# Side-chain replacements in a nanobody against kinesin light chain

The target is kinesin light chain from Bdelloidea, possibly a single domain of it.

Target sequence: MGDYPKALSSYEEALKIQLQSLPPNHPDVASSYNNIGAAYSDMGDYPKALSSHEQALKIKLQSLPPNHPDVASSYNNIGNAYRNMGDYPKALSSYEQALKIKLQSLPPNHPDVAGSYNNIGNAYRNMGDRRTALLFYTNAVQIAQKVLPSTHPHLQMFKRNLERAKQKL

Starting nanobody, numbered sequentially along the chain: QVQLQESGGGLVQPGGSLRLSCAASGFNIEDYLMYWVRQAPEKGLEWVSTIIALSSFTYYKDSVKGRFTVSRDNAKNTLYLQMNSLKPEDAAQYYCATPFDEDDDSDYRGQGTQVTVSS

The predicted pose of the binder on its target:
């Protein structure tokens, strides 16, 4: 456990300094909002995590193409915040947007695409749709096992999720 | 063993339609993620469309969304790509592919079928 209130205070001070010397749409400002969002998430303040990640997304959309991988990262963070708040339909919508962006700029067998399938599976599992969750976990594993070592933590996590979904059917 | 065979390509005028087929053998396409890629001269492989294992969930490259439809017929073990409103930039060799067989370093892919669009 880190000192999350001190980390948050440091990130907020960095943001204040950045806004004095950088345009408000500068990538470093988006990074600061992302760090602030992560700190709020670690403290369990998911509404403030969501607000911070939405601000990071807004800034990225002012300076990046909408299909840029960094935009997909913000949708992933927003999805995580919604999921932690129990708003699983909005988590799902955010994860689907991240996937659509990744598919425009990454190969279909990229490990980050597998990560999006896993996230979508998590949202469906949380909504009680274990059969659909199984579908997405299956696709995450099919991609990841071709491109990641068998010991890779992400592949192991995807396989655990797949096996858990199979056991309840 | 695992085989994918694409067909249905040909010459078509701009605005025309083609339906590509991908006949699979050696595995059940229902159980695996299937996708279409294409390769035009002087370009690498470009993703076109994906259909998710065990479902009808589909995804499309933005430039083909609304014009192309991926589907499969599990009884015939065949994947389809319906291509409408074809443009010269759609001309390419089209391949279906799947991440079947975890022992290979690359996805299985057929020999492809050529789509040519010219006035």

All structures and changes in binding here come from computation, not measurement.

## Step 1: L33F/Y59K

The binder bearing L33F/Y59K is predicted to greatly underperform the starting design, which is kept. Originally, Leu33 in CDR1 rests against target Tyr117, Asn139 and Ile143, and Tyr59 in CDR2 covers target Leu99 and Leu103. The variant cannot be placed reliably. Phenylalanine may be too bulky, or charged lysine may suit the leucines poorly.

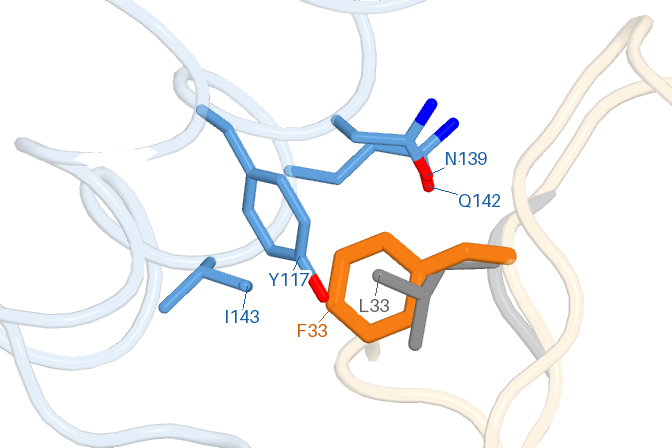
L33F overlaid on the earlier pose, with the old side chain gray, the new one orange, and target Tyr117, Asn139, Gln142 and Ile143 blue. Throughout, dashed lines are the polar contacts of just the one model drawn; a bond that most other predictions lack is treated as absent in the text.

## Step 2: S55I/F57L/D101Y

For the S55I/F57L/D101Y variant, predicted binding deteriorates sharply, so the starting design stays. Beforehand, CDR2 Ser55 touches target Leu135, CDR2 Phe57 spans target Thr132, Leu135 and Phe136, and CDR3 Asp101 has a backbone hydrogen bond with target Lys146. No dependable structure emerges afterwards. Losing the aromatic ring at 57 is one possible cause.

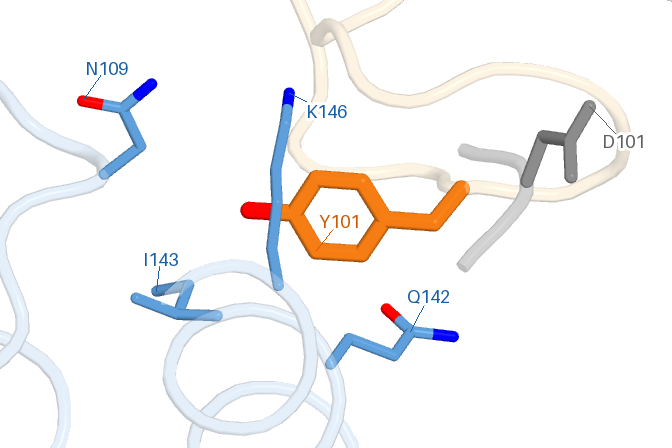
D101Y with target Asn109, Gln142, Ile143 and Lys146.

## Step 3: L54M/P99G

L54M/P99G strongly destabilizes the modelled complex and is dropped. CDR2 Leu54 lies against target Leu135 and CDR3 Pro99 against target Gln142, but where their replacements sit is uncertain. Glycine removes proline's ring and may loosen the loop, although methionine could also contribute.

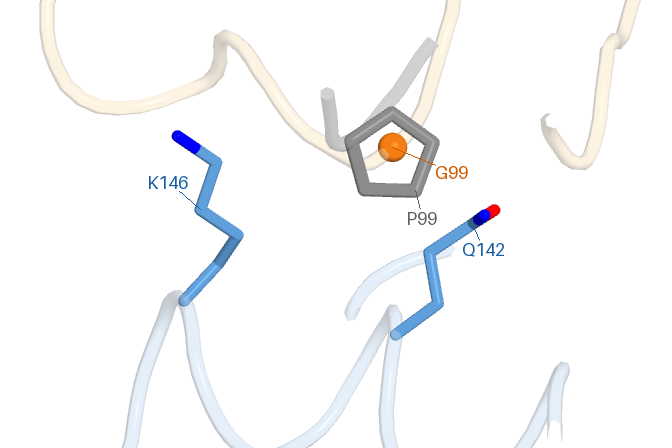
P99G with target Gln142 and Lys146.

## Step 4: L33F/L54I/S55T

With L33F/L54I/S55T, computed binding falls far below that of the starting design, and the set is discarded. Binder Leu33 normally meets target Tyr117, Asn139 and Ile143, while binder Leu54 and Ser55 share target Leu135. The new contacts are unresolved. A second loss involving L33F suggests crowding, but isoleucine and threonine both branch near the backbone and might strain CDR2.

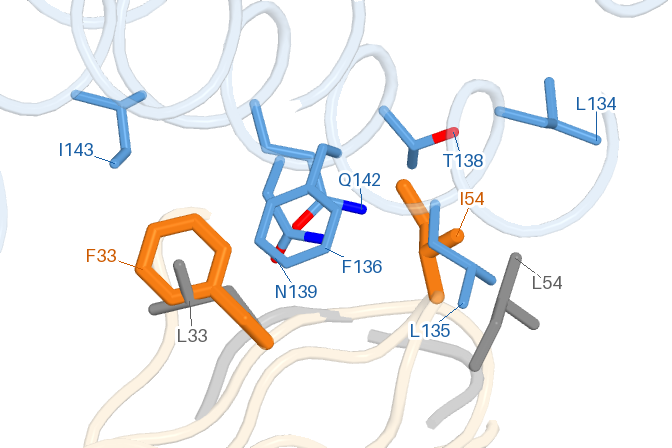
L33F and L54I overlaid on the earlier pose, with target residues including Leu135, Thr138, Asn139 and Ile143.

## Step 5: S55R

In predicted binding, the S55R variant is impaired, and it is not kept. The binder's small Ser55 sits against target Leu135, whereas the arginine variant has no trustworthy placement. A long, charged side chain is probably hard to accommodate beside this nonpolar helix residue.

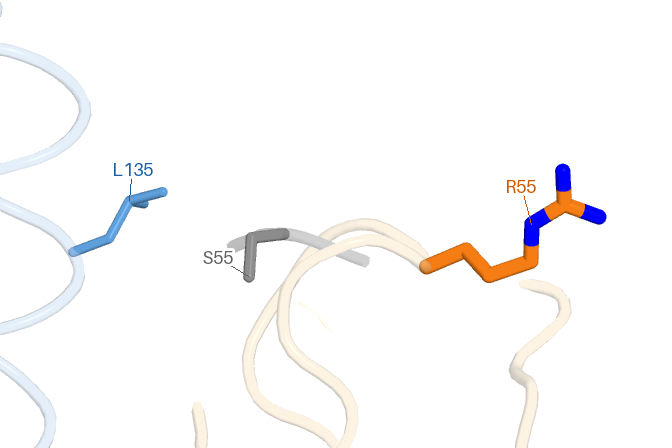
S55R overlaid on the earlier pose, with target Leu135.

## Step 6: Y32D

With Y32D, the binder is expected to hold the target far less tightly, so tyrosine stays. Tyr32 in CDR1 leans on target Gln142, and the variant's binding geometry is unclear. Aspartate offers much less surface and carries a charge that is costly to shield from water, either of which could explain the loss.

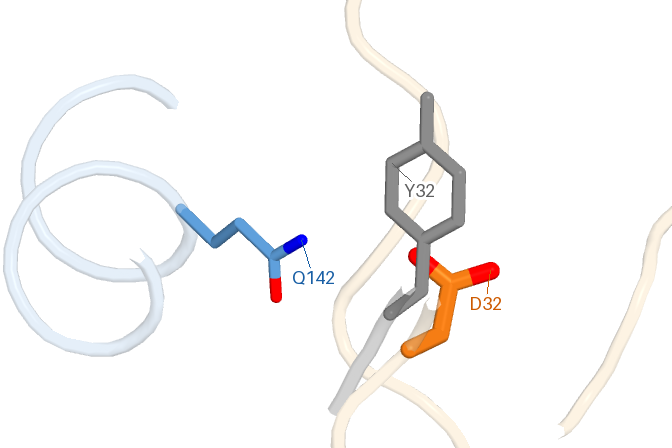
Y32D with target Gln142.

## Step 7: Y32Q

The binder bearing Y32Q is predicted to underperform the starting design, though less severely than Y32D, and is also set aside. The ring that meets target Gln142 is again removed, and no reliable arrangement results. Being longer and neutral, glutamine may be a less disruptive substitute than aspartate.

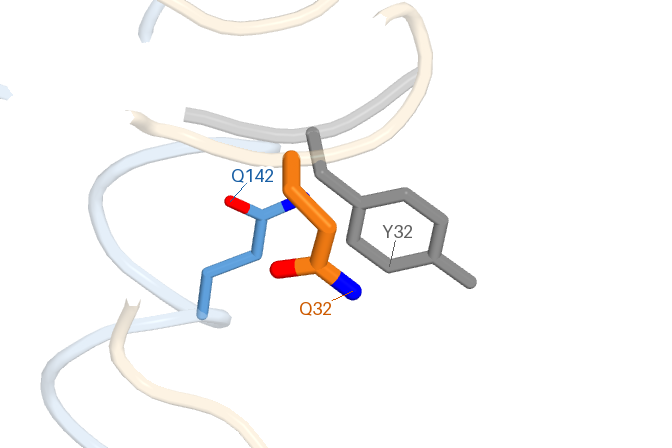
Y32Q with target Gln142.

## Step 8: I52L/D105G

For the I52L/D105G variant, predicted binding improves greatly, making it the best design so far. In CDR2, Ile52 contacts target Tyr117 and Asn139. Leucine keeps these and also reaches target Leu135 and Phe136, while binder Leu54 loses its hold on Leu135. CDR3 position 105 only grazes target Lys146, as either aspartate or glycine.

Leucine branches farther from the backbone than isoleucine, which may fit it better to this hydrophobic patch. The contacts point toward I52L, but neither replacement is tested alone, and both carry forward.

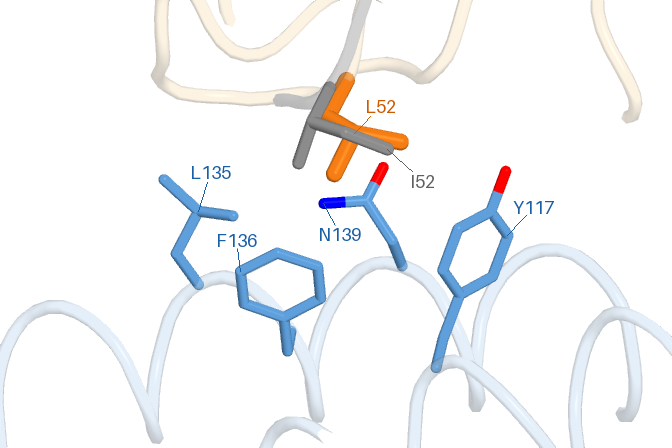
I52L with target Tyr117, Leu135, Phe136 and Asn139.

## Step 9: D101E

D101E leaves the computed stability of the complex about unchanged and is not adopted here. Binder Asp101 has a backbone hydrogen bond with target Lys146, whereas the longer glutamate hydrogen-bonds to target Gln145. Binder Tyr32 meanwhile loses its packing against target Gln142, so gains and losses may cancel.

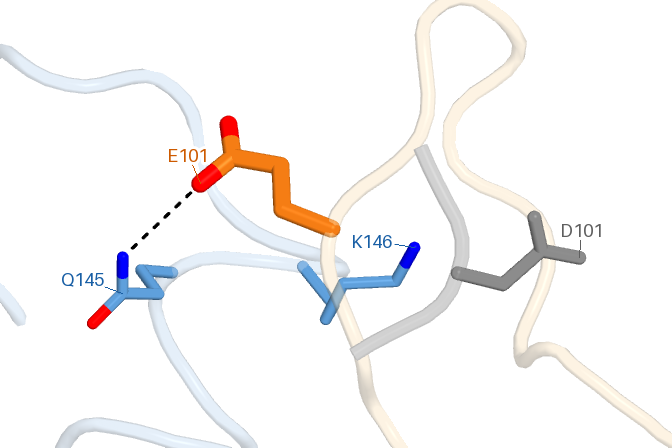
D101E with target Gln145 and Lys146, the old binder overlaid on the new pose.

## Step 10: Y35T/F57L/D101T

With Y35T/F57L/D101T, modelled binding deteriorates steeply versus the best design so far, which is retained. The replacements remove binder Tyr35 from target Pro108 and binder Phe57 from target Thr132, Leu135 and Phe136, and alter binder Asp101 beside target Lys146. The variant finds no convincing fit. Lost aromatic surface is a plausible reason, consistent with the earlier set containing F57L.

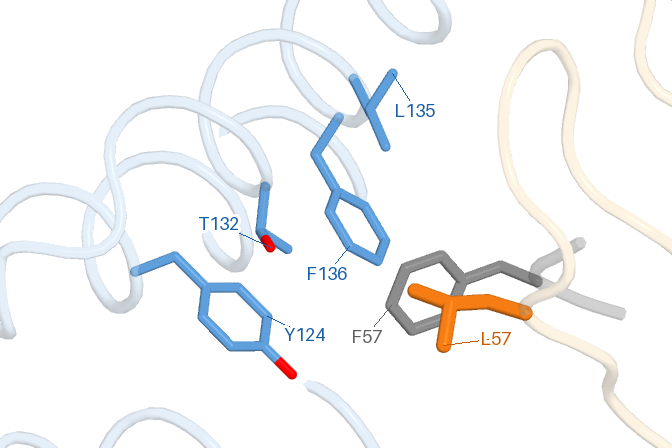
F57L with target Tyr124, Thr132, Leu135 and Phe136.

## Step 11: L33I/S55T/Y59R

As for predicted binding, the L33I/S55T/Y59R variant is badly impaired and goes no further. Binder Leu33 had met target Tyr117, Asn139 and Ile143, binder Ser55 target Leu135, and binder Tyr59 target Leu99 and Leu103. The new contacts cannot be assigned. Like lysine earlier, arginine would bring charge to a nonpolar surface, though the changed shapes at 33 and 55 may matter too.

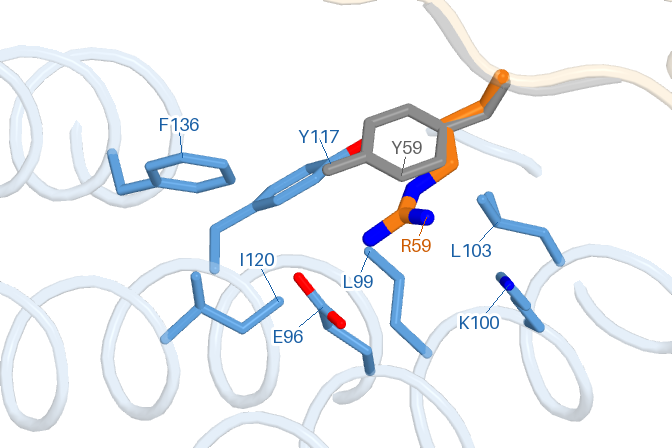
Y59R overlaid on the earlier pose, with target residues including Glu96, Leu99, Lys100 and Leu103.

## Step 12: F57Y/P99R/E102D

With F57Y/P99R/E102D, the binder is expected to bind much more weakly, and the set is rejected. Before the change, binder Phe57 covers the patch around target Phe136, binder Pro99 meets target Gln142, and CDR3 Glu102 hardly reaches target Lys146. The variant's position is uncertain. A hydroxyl at 57 might be awkward to bury, or arginine might crowd the site and repel target Lys146.

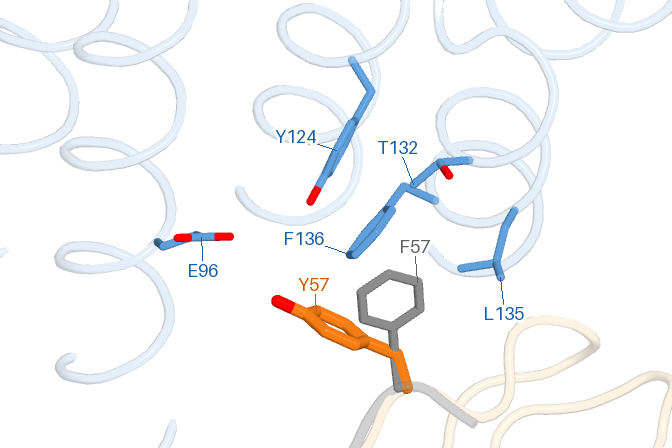
F57Y overlaid on the earlier pose, with target Glu96, Tyr124, Thr132, Leu135 and Phe136.

## Step 13: F100V

The binder bearing F100V is predicted to outperform the best design so far, and valine carries forward alongside I52L/D105G. Phe100 in CDR3 only brushes target Lys146 by this stage, and Val100 makes no lasting target contact. The contacts do not explain the gain.

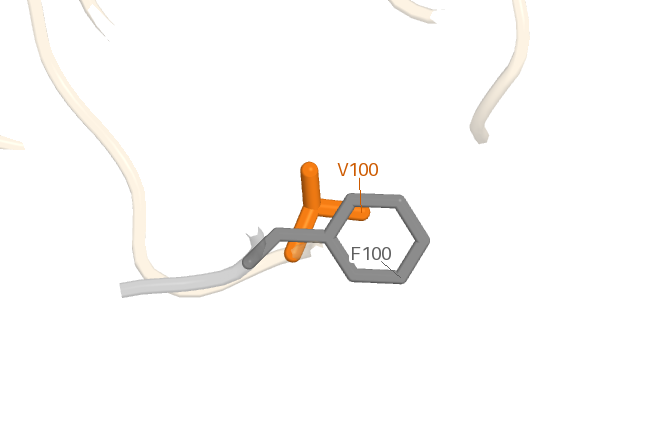
F100V, with no target residue near enough to draw.

## Step 14: D104N

For the D104N variant, predicted binding remains essentially unchanged, so aspartate stays. CDR3 position 104 has only marginal contact with target Lys146 before and after. Asparagine keeps the shape but removes the charge, suggesting that this charge contributes little.

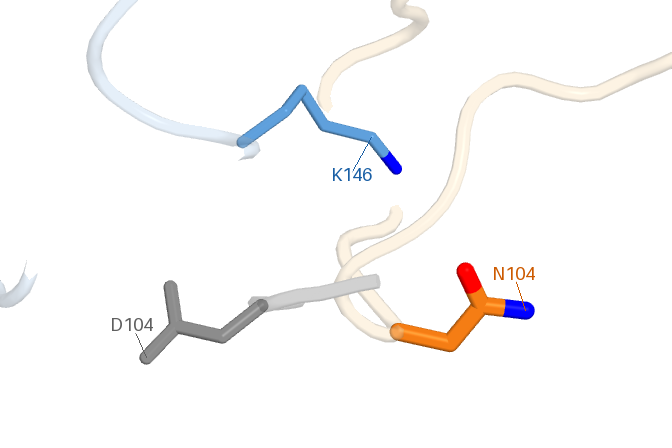
D104N with target Lys146, the old binder overlaid on the new pose.

## Step 15: L33P/E102M/D104L

L33P/E102M/D104L severely destabilizes the modelled complex and is abandoned. Binder Glu102 and Asp104 have little or no target contact, whereas binder Leu33 combines its packing with a backbone hydrogen bond to target Gln142. Although the variant yields no credible structure, proline is the likeliest culprit because it lacks both leucine's reach and a backbone amide hydrogen.

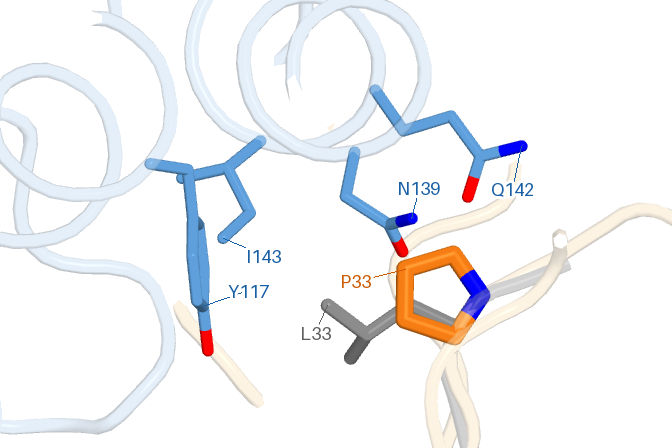
L33P overlaid on the earlier pose, with target Tyr117, Asn139, Gln142 and Ile143.

## Step 16: D104S

With D104S, computed binding holds roughly steady versus the best design so far, and serine is not taken up. Like aspartate, it only skims target Lys146, again suggesting that the charge is dispensable. Elsewhere, framework Lys65 approaches target Lys100, a pairing of like charges with no evident net cost.

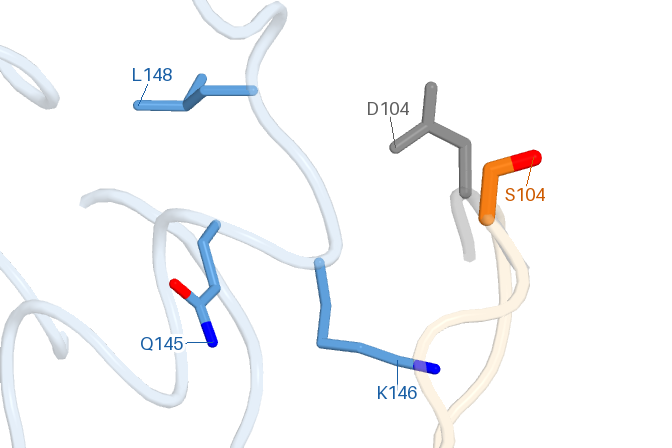
D104S with target Gln145, Lys146 and Leu148.

## Step 17: N28T/S55G/D101E

In predicted binding, the N28T/S55G/D101E variant is improved, and all three replacements are kept. CDR1 position 28 has no stable target contact either way. Binder Gly55 largely gives up serine's contact with target Leu135, while neighbouring binder Leu54 settles against target Leu135 and Thr138. At binder position 101, the backbone hydrogen bond with target Lys146 gives way to a faint touch.

Glycine's small size and backbone freedom may let CDR2 bring Leu54 onto the helix. D101E alone was about neutral in an earlier design, but the gain cannot be assigned to any one replacement.

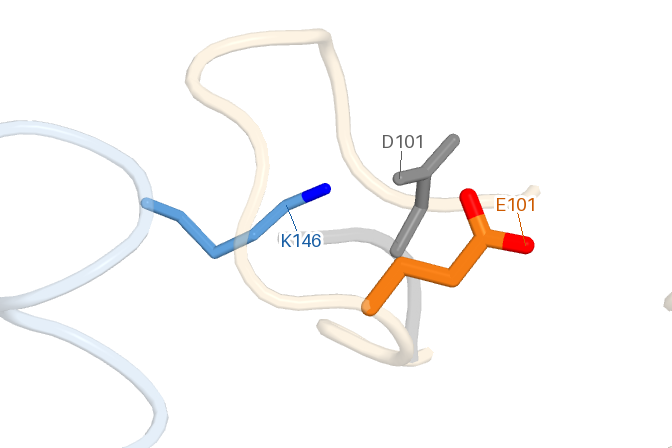
D101E with target Lys146.

## Final design: N28T/I52L/S55G/F100V/D101E/D105G

The best design overall is predicted to bind far better than the start, and its interface is modelled with confidence.

Final sequence: QVQLQESGGGLVQPGGSLRLSCAASGFTIEDYLMYWVRQAPEKGLEWVSTILALGSFTYYKDSVKGRFTVSRDNAKNTLYLQMNSLKPEDAAQYYCATPVEEDDGSDYRGQGTQVTVSS

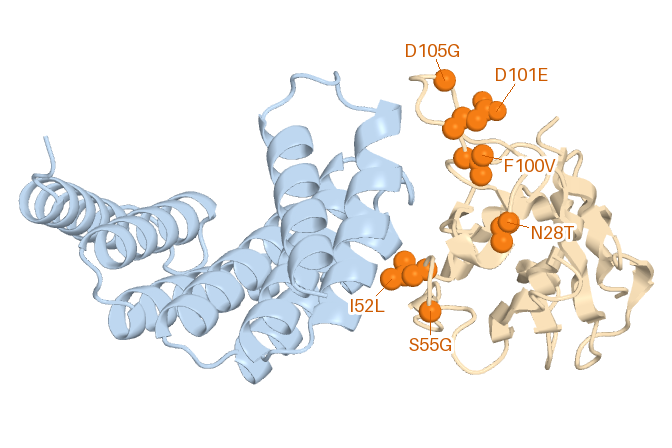
The whole final complex, with the target pale blue, the binder pale orange and side chains that differ from the start as orange spheres.

## What this target wants from a binder

The predictions favor nonpolar side chains against the target helix running through Thr132 to Ile143, together with nearby target Tyr117. Binder Leu33, Leu52, Leu54 and Phe57 cover this surface, while binder Tyr32 and Pro99 meet target Gln142. Binder aromatics Tyr35, Trp47 and Tyr59 cover another patch, formed by target Leu99, Leu103 and Pro108. Backbone hydrogen bonds with target Gln104, Asn139, Gln142 and Lys146 complete the interface, the last involving binder Val100 in the final model.

Within the binder, the predictions also favor a small residue at 55 and valine over phenylalanine at 100. Position 101 tolerates either acidic residue, and 104 accepts aspartate, asparagine or serine. The clearest things to avoid are aspartate or glutamine at 32 and arginine at 55. Replacing Leu33, Phe57 or Pro99, or putting a positive charge at 59, consistently accompanies large predicted losses, although that evidence comes only from combined replacements.